The target is a MarR family winged helix-turn-helix transcriptional regulator from Evtepia.

Target sequence: METLNHRAYQVTQLACIVNQLHRMAMRMPPDVLPSGMTISQLSTIGFLYFSQQGDVYQKDIESFFKLRRSTVSSQLDTLEKKGLIQRVPVSHDARLKKLVLTEEGLRISGQVLLVLEQMNDFMIQGLSQEETVVLTNLLRKIEQNLSRIG

Starting nanobody, numbered sequentially along the chain: QVQLQESGGGLVQAGGSLRLSCTASGRTSRILAMGWFRQAPGKDREFVAAISGRGVGTDNAGSVKGRFTISRDNAKNTVYLQMNSLKPEDTAVYYCAATTGFYSFRSENYDYWGQGTQVTVSS

Folding the sequences together gives this model.
Amino acid sequence: METLNHRAYQVTQLACIVNQLHRMAMRMPPDVLPSGMTISQLSTIGFLYFSQQGDVYQKDIESFFKLRRSTVSSQLDTLEKKGLIQRVPVSHDARLKKLVLTEEGLRISGQVLLVLEQMNDFMIQGLSQEETVVLTNLLRKIEQNLSRIG
Amino acid sequence: QVQLQESGGGLVQAGGSLRLSCTASGRTSRILAMGWFRQAPGKDREFVAAISGRGVGTDNAGSVKGRFTISRDNAKNTVYLQMNSLKPEDTAVYYCAATTGFYSFRSENYDYWGQGTQVTVSS
Repeated sequence: METLNHRAYQVTQLACIVNQLHRMAMRMPPDVLPSGMTISQLSTIGFLYFSQQGDVYQKDIESFFKLRRSTVSSQLDTLEKKGLIQRVPVSHDARLKKLVLTEEGLRISGQVLLVLEQMNDFMIQGLSQEETVVLTNLLRKIEQNLSRIG
Repeated sequence: QVQLQESGGGLVQAGGSLRLSCTASGRTSRILAMGWFRQAPGKDREFVAAISGRGVGTDNAGSVKGRFTISRDNAKNTVYLQMNSLKPEDTAVYYCAATTGFYSFRSENYDYWGQGTQVTVSS
């Protein structure tokens, strides 16, 4: 009984944290980023920026963020409509389209990374470096548990 | 409170370089971004560059992109602005700023300011 309540309570706490992160993102100054950017969209731009060394495909976004294909497809469509990414055919296989940042996507990448880092720094204020490492490891374990539900 | 001390301004010929420094002291633990603004005679303060608290995220105004680089030495609590390929239109008083919130292109969103350092770029 009590153990079940603690597990439901931790799930509830995480849901509240996610809602608070979304609300924090809505407080971003409107002069910095295009309106209506979500944390997921910001994170995708960051992923593409740091992945410049090789080709990135939709399945890499699905795998990295643990998102369903339809969810990622909708997100990428939105980013493409905003002119931040484009899908480019790969020369050796016309069926494959890699994801690249447009010139505008590259331009805002610095803004995206700065905002994401500020959100992270705000979230971990008061934690030691050791506590931050532990937190990262615990989040990985939780993510692994959740990814096994299929 | 937080005190910001700039240094490194001066006179330089066009095409030259300068490095500005800004050291933060006092209660700095809640600062989430630091940056630089500049004000030329007869103009409003304009955003130049910003850097996050850990120094990974940076942003530069379009007019200085590719020429100016902001960086941070966290051990010294110091932010630098490396200014290369300087032009006469870069002539301004440069101000260091810090915020406990999200960074912004608008000076009103910054909580702490330095006294400013003059940069003059001659032809």

All structures and binding changes here are a computational model's predictions, not experimental observations.

## Mutant 1: G101S/S104G

Problem: In the binder's CDR3, the backbone of Gly101 hydrogen-bonds to target Gln118, and Ser104 hydrogen-bonds to target Asp31. Is the G101S/S104G mutant predicted to lose affinity?

Solution: Yes, predicted affinity falls sharply, and no reliable binding pose emerges. Losing the hydroxyl at 104 may cost the bond to Asp31, though either substitution could be responsible. The starting design remains the parent sequence, the best so far.

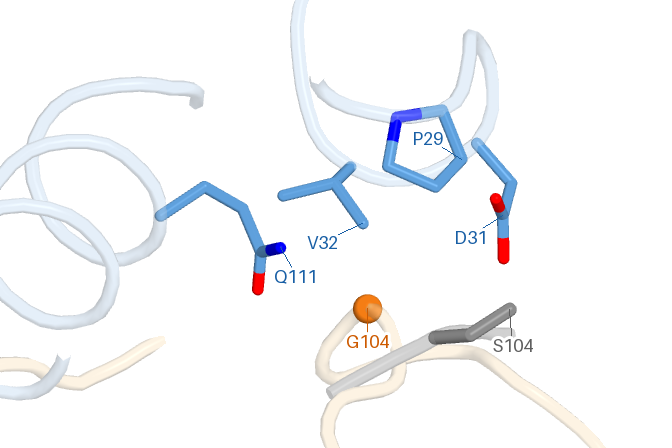
S104G near target Pro29, Asp31, Val32 and Gln111, with the old side chain gray, the new one orange and target residues blue. The close-ups each come from a single predicted structure, whose polar contacts are dashed; the text follows the consensus of the predictions, so the two can differ.

## Mutant 2: F102Y/Y103G

Problem: Binder Phe102 sits among target Met24, Arg27, Met28, Pro29, Val115, Gln118 and Met119. Its neighbor Tyr103 lies against target Val32, Leu114, Val115 and Gln118. With F102Y/Y103G, would you expect a stronger or weaker binder?

Solution: Much weaker, the model predicts, and it cannot place the binder with confidence. Tyrosine brings a hydroxyl into largely oily surroundings while glycine removes a whole ring, and both plausibly hurt. The parent sequence stays.

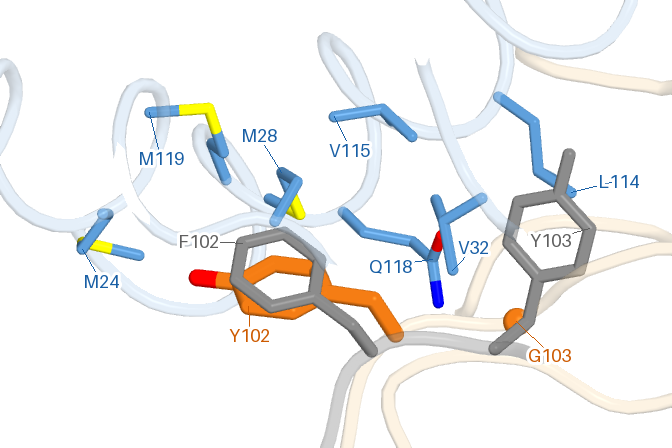
F102Y/Y103G with target Met24, Met28, Val32, Leu114, Val115, Gln118 and Met119.

## Mutant 3: F102K/F105Y

Problem: Binder Phe102 fills that methionine-rich pocket, while Phe105 rests on target Asp31 and Val32 and bonds to Asp31 through its backbone. How does F102K/F105Y affect predicted recognition of the target?

Solution: Predicted recognition suffers badly, with no dependable pose. Burying a charged lysine among hydrophobic residues is the likelier cause, although the tyrosine is not tested alone. Neither substitution is kept.

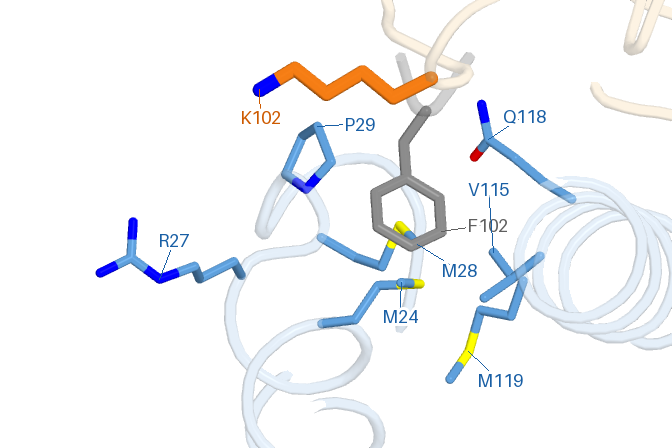
F102K among target Met24, Arg27, Met28, Pro29, Val115, Gln118 and Met119.

## Mutant 4: G53F/R54L

Problem: In the binder's CDR2, Gly53 grazes target Asp121, and Arg54 forms salt bridges with target Glu117 and Asp121. Does G53F/R54L weaken the modelled interaction?

Solution: Yes, it weakens it greatly, and the modelled complex becomes uncertain. Two hydrophobic side chains would face an acidic patch, probably leaving its carboxylates without partners. The parent sequence is unchanged.

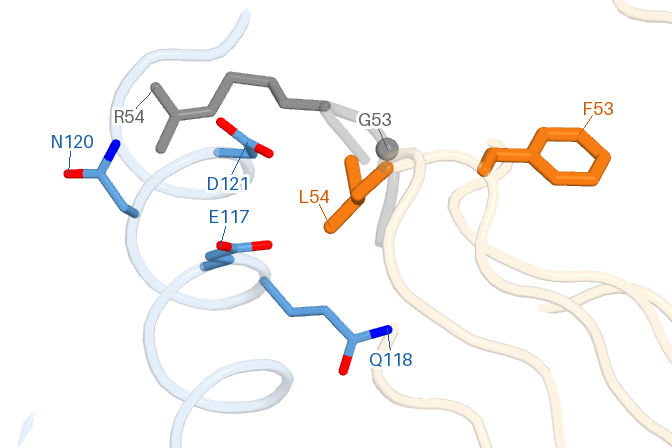
G53F/R54L beside target Glu117, Gln118, Asn120 and Asp121.

## Mutant 5: R54L/T58V

Problem: Binder Arg54 pairs with those two acids, and Thr58, also in CDR2, only brushes target Gly110 and Leu114. Is predicted binding lost with R54L/T58V?

Solution: Yes, predicted binding declines steeply, again without a trustworthy pose. R54L has now fared poorly with two different companions, which points to the missing salt bridges without proving it. The mutant is set aside.

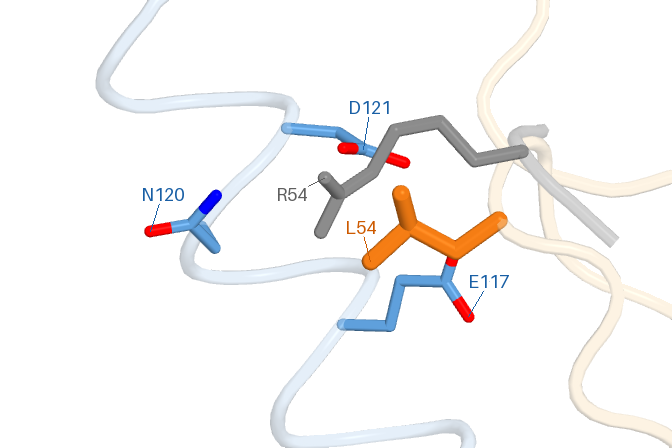
R54L, laid onto the parent sequence's pose, with target Glu117, Asn120 and Asp121.

## Mutant 6: V56D/F105R

Problem: Binder Val56 in CDR2 leans on target Glu117 and bonds to it through the backbone, while Phe105 covers target Asp31 and Val32. Is the V56D/F105R mutant expected to lose affinity?

Solution: Yes, predicted affinity is lost. Both backbone bonds survive, but Asp56 puts a negative charge next to Glu117, and Arg105 gives up the ring's packing. Nearby bonds shift too, with binder Gly53 replacing Gly57 as a partner for Glu117. Repulsion between the acids is a plausible cause, and the parent sequence stands.

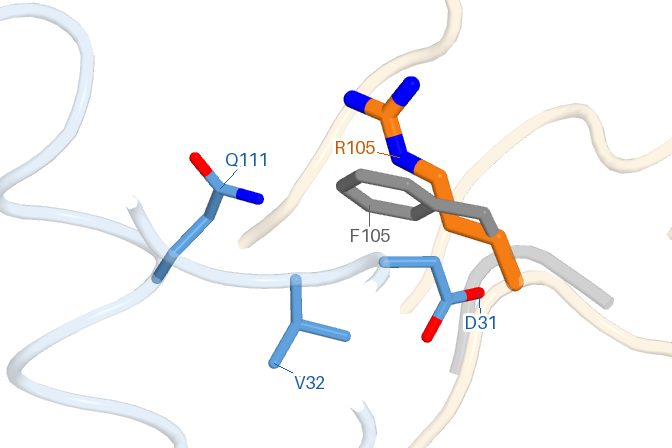
F105R near target Asp31, Val32 and Gln111.

## Mutant 7: V56Q/S104K

Problem: Binder Val56 contacts target Glu117, and Ser104 hydrogen-bonds to target Asp31. If V56Q/S104K were made, would you predict a stronger or weaker binder?

Solution: Far weaker in the prediction, which settles on no convincing pose. Lysine might seem a natural partner for aspartate, but it may be too long to replace serine's close hydrogen bond. Glutamine's share is unknown, and neither substitution is retained.

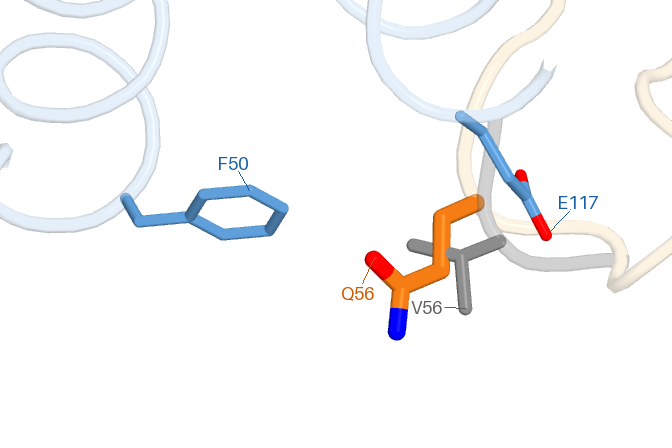
V56Q with target Phe50 and Glu117.

## Mutant 8: S29T/Y103F

Problem: Binder Ser29 in CDR1 hardly reaches target Gln125. Binder Tyr103 lies on target Val32, Leu114 and Val115, with its backbone bonded to Gln118. What does S29T/Y103F do to modelled recognition?

Solution: Modelled recognition suffers severely, and the binder's placement is unreliable. The known contacts do not explain so large an effect from adding a methyl group and removing a hydroxyl. The parent sequence carries on.

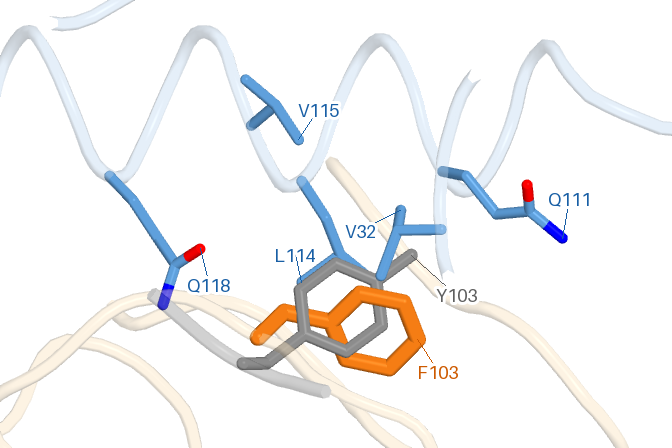
Y103F with target Val32, Gln111, Leu114, Val115 and Gln118.

## Mutant 9: L32P/T58A

Problem: Binder Leu32 in CDR1 touches target Asp121 and Phe122 and makes a backbone hydrogen bond to Gln118. Binder Thr58 skims target Gly110 and Leu114. Is L32P/T58A predicted to weaken the interaction?

Solution: Yes, the predicted interaction weakens. Pro32 has no lasting contact with the target, while Ala58 skims the same residues as before. Proline lacks an amide hydrogen and restricts the backbone, so it may pull CDR1 away. This pair is dropped.

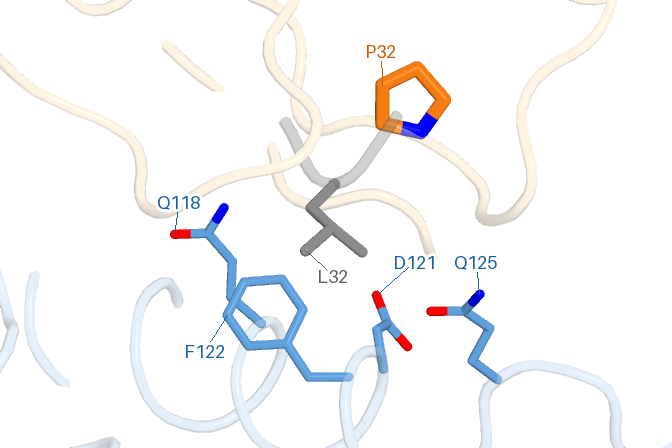
L32P near target Gln118, Asp121, Phe122 and Gln125.

## Mutant 10: S52H/Y103L

Problem: Binder Ser52 in CDR2 hydrogen-bonds to target Glu117, and Tyr103 covers the patch around target Leu114 and Val115. Is computed binding lost with S52H/Y103L?

Solution: Yes, computed binding drops heavily, leaving no credible pose. Histidine may crowd a site that suits serine, and leucine, though hydrophobic, lacks tyrosine's broad face and hydroxyl. The parent sequence is retained.

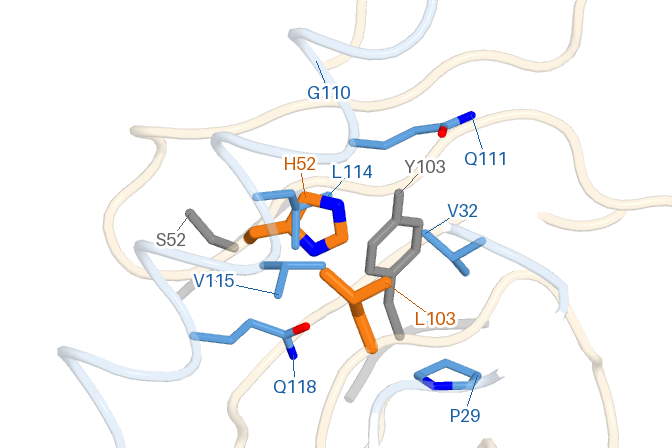
S52H/Y103L, laid onto the parent sequence's pose, with target residues including Val32, Leu114, Val115 and Gln118.

## Mutant 11: S29R/F105R

Problem: Binder Ser29 is at the fringe near target Gln125, and Phe105 sits against target Asp31 and Val32. Does the S29R/F105R mutant lose predicted affinity?

Solution: Yes, it is predicted to bind less tightly. Arg29 finds no stable partner, and Arg105 keeps only the backbone bond to Asp31. Binder Asp59 gains a hydrogen bond to target Gln111, but binder Phe102 loses touch with target Arg27 and Pro29. Thinner CDR3 packing may contribute, though neither arginine is isolated. The parent sequence stays.

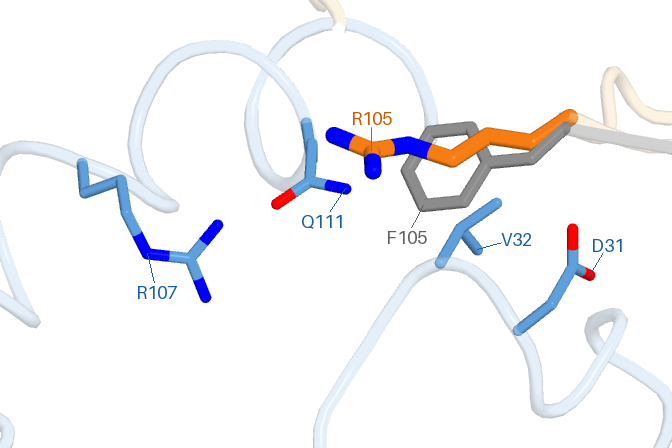
F105R with target Asp31, Val32, Arg107 and Gln111.

## Mutant 12: I31T/G101R

Problem: Binder Ile31 in CDR1 has no persistent target contact, and Gly101 bonds to target Gln118 through its backbone. With I31T/G101R, would you expect a stronger or weaker binder?

Solution: Stronger, by prediction, and this mutant becomes the parent sequence. Thr31 lightly touches target Asp121, and Arg101 preserves the backbone bond without forming a salt bridge. Binder Ala33 now meets target Gln118 and binder Phe102 reaches target Phe122, while binder Leu32 loses its hold on both. The gain may come from the loops reseating, and cannot be assigned to either substitution.

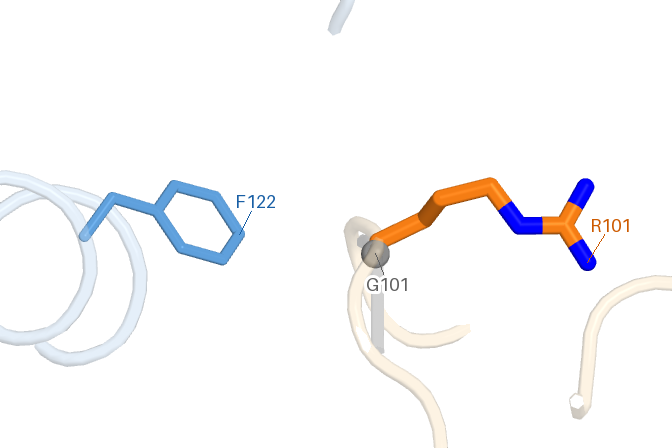
G101R near target Phe122.

## Mutant 13: Y103H/S104T

Problem: In the new parent sequence, Tyr103 still lies on target Val32, Leu114 and Val115, and Ser104 still bonds to target Asp31. How is Y103H/S104T predicted to affect recognition?

Solution: Predicted recognition suffers greatly, and no pose is well supported. Histidine is smaller and more polar than tyrosine, and threonine's extra methyl may disturb a snug hydrogen bond. Both substitutions are discarded.

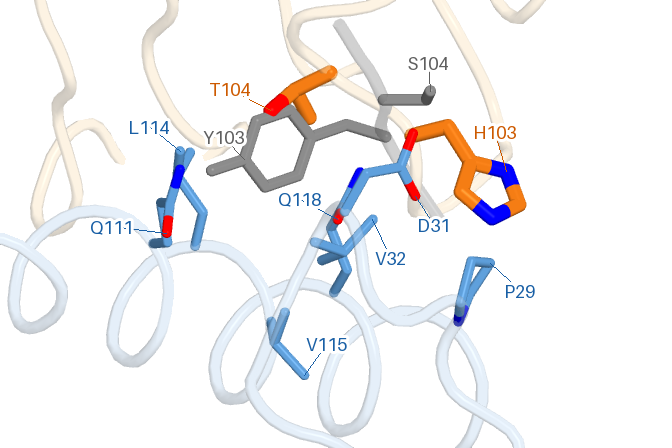
Y103H/S104T with target Pro29, Asp31, Val32, Gln111, Leu114, Val115 and Gln118.

## Mutant 14: S52T/F102W

Problem: Binder Ser52 touches target Leu114 and hydrogen-bonds to Glu117, while Phe102 occupies the target pocket, now including Phe122. Does S52T/F102W weaken the computed interaction?

Solution: Yes, the computed interaction is weaker. Trp102 stays in the pocket and bonds to the backbone of target Met24, but no longer touches Arg27. Thr52 keeps its packing yet loses the hydrogen bond to Glu117, and binder Ala33 leaves target Gln118. These losses may outweigh the new bond. The parent sequence stands.

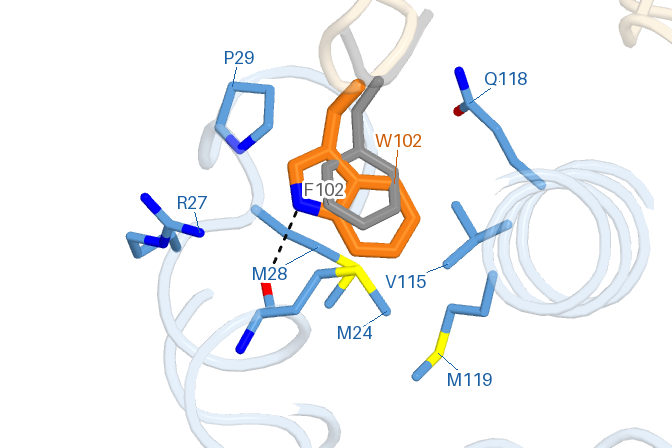
F102W among target Met24, Arg27, Met28, Pro29, Val115, Gln118 and Met119.

## Mutant 15: I51Y/R54S

Problem: Binder Ile51 in CDR2 makes only glancing contact with target Leu114, and Arg54 forms a salt bridge with target Asp121. Is binding expected to be lost with I51Y/R54S?

Solution: Yes, predicted binding declines dramatically, with the pose left unresolved. Serine, like leucine earlier, cannot supply a positive charge, which may explain the loss, although the bulky tyrosine could also distort CDR2. Neither is carried forward.

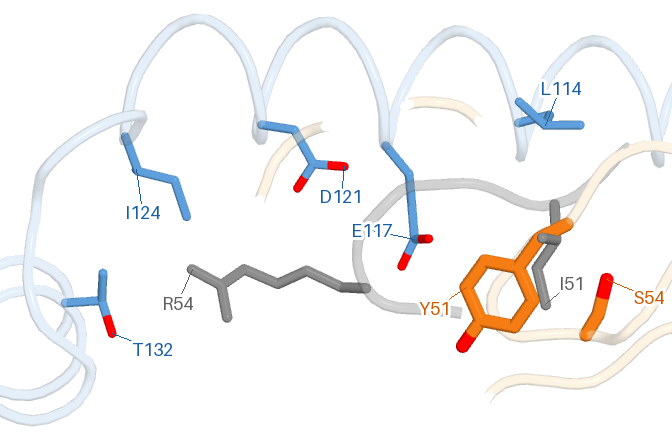
I51Y/R54S, laid onto the parent sequence's pose, with target residues including Leu114, Glu117 and Asp121.

## Mutant 16: G53S/F105R

Problem: Binder Gly53 now bonds to target Asp121 through its backbone, and Phe105 rests on target Asp31 and Val32. Is the G53S/F105R mutant predicted to lose affinity?

Solution: No, it gains predicted affinity and becomes the parent sequence. Ser53 hydrogen-bonds to both target Glu117 and Asp121. Binder Arg54 and Thr58 add backbone bonds to target Glu117 and Gly110 respectively, and binder Ser104 settles against target Pro29. Arg105 keeps its backbone bond to Asp31 but lies near the like-charged target Arg107. Since F105R appeared in two weaker mutants, serine is the likelier source of the gain, though the pair is never separated.

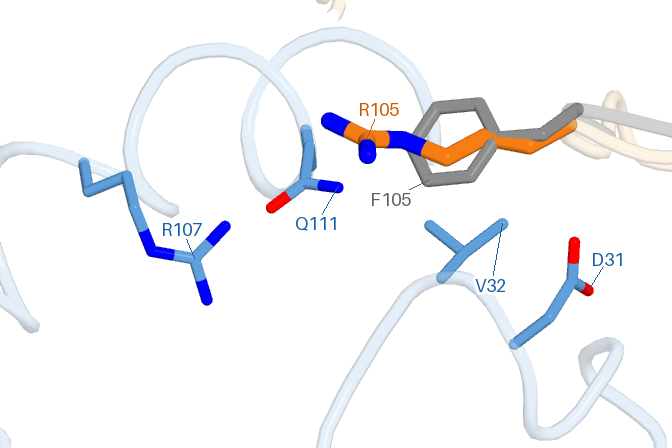
F105R beside target Asp31, Val32, Arg107 and Gln111.

## What the predictions favor

The best design overall carries I31T/G53S/G101R/F105R. It is predicted to bind far better than the starting nanobody, with a confidently modelled interface.

Final sequence: QVQLQESGGGLVQAGGSLRLSCTASGRTSRTLAMGWFRQAPGKDREFVAAISSRGVGTDNAGSVKGRFTISRDNAKNTVYLQMNSLKPEDTAVYYCAATTRFYSRRSENYDYWGQGTQVTVSS

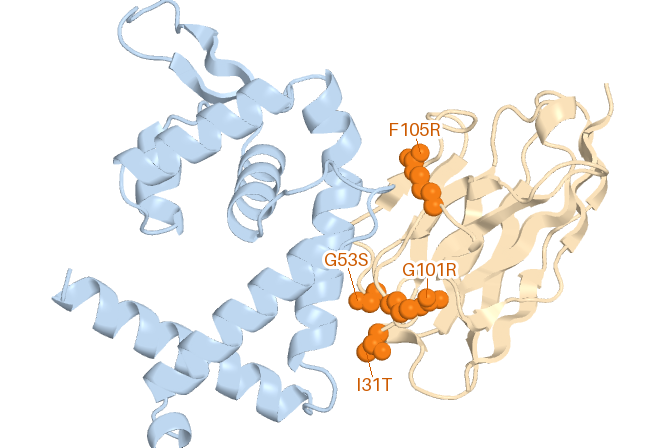
The final complex, with the target pale blue, the binder pale orange and side chains that differ from the start as orange spheres.

Every mutant pairs two substitutions, so preferences at single positions are inferences. In CDR3, the predictions favor phenylalanine at binder position 102, in the pocket lined by target Met24, Met28, Pro29, Val115, Met119 and Phe122. They favor tyrosine at 103, over target Val32, Leu114 and Val115, and a small serine at 104 for target Asp31. Binder positions 101 and 105 hold target Gln118 and Asp31 through the backbone, and both can accommodate arginine.

In CDR2, target Glu117 and Asp121 call for hydrogen-bond donors and positive charge, supplied by serines at 52 and 53 and arginine at 54. Binder Thr58 and Asp59 extend the interface to target Gly110 and Gln111.

The predictions argue against charge in the hydrophobic pocket, an acid beside target Glu117, proline at binder position 32 and removal of binder Arg54. They also discourage even conservative replacements at binder positions 52 and 102 to 104.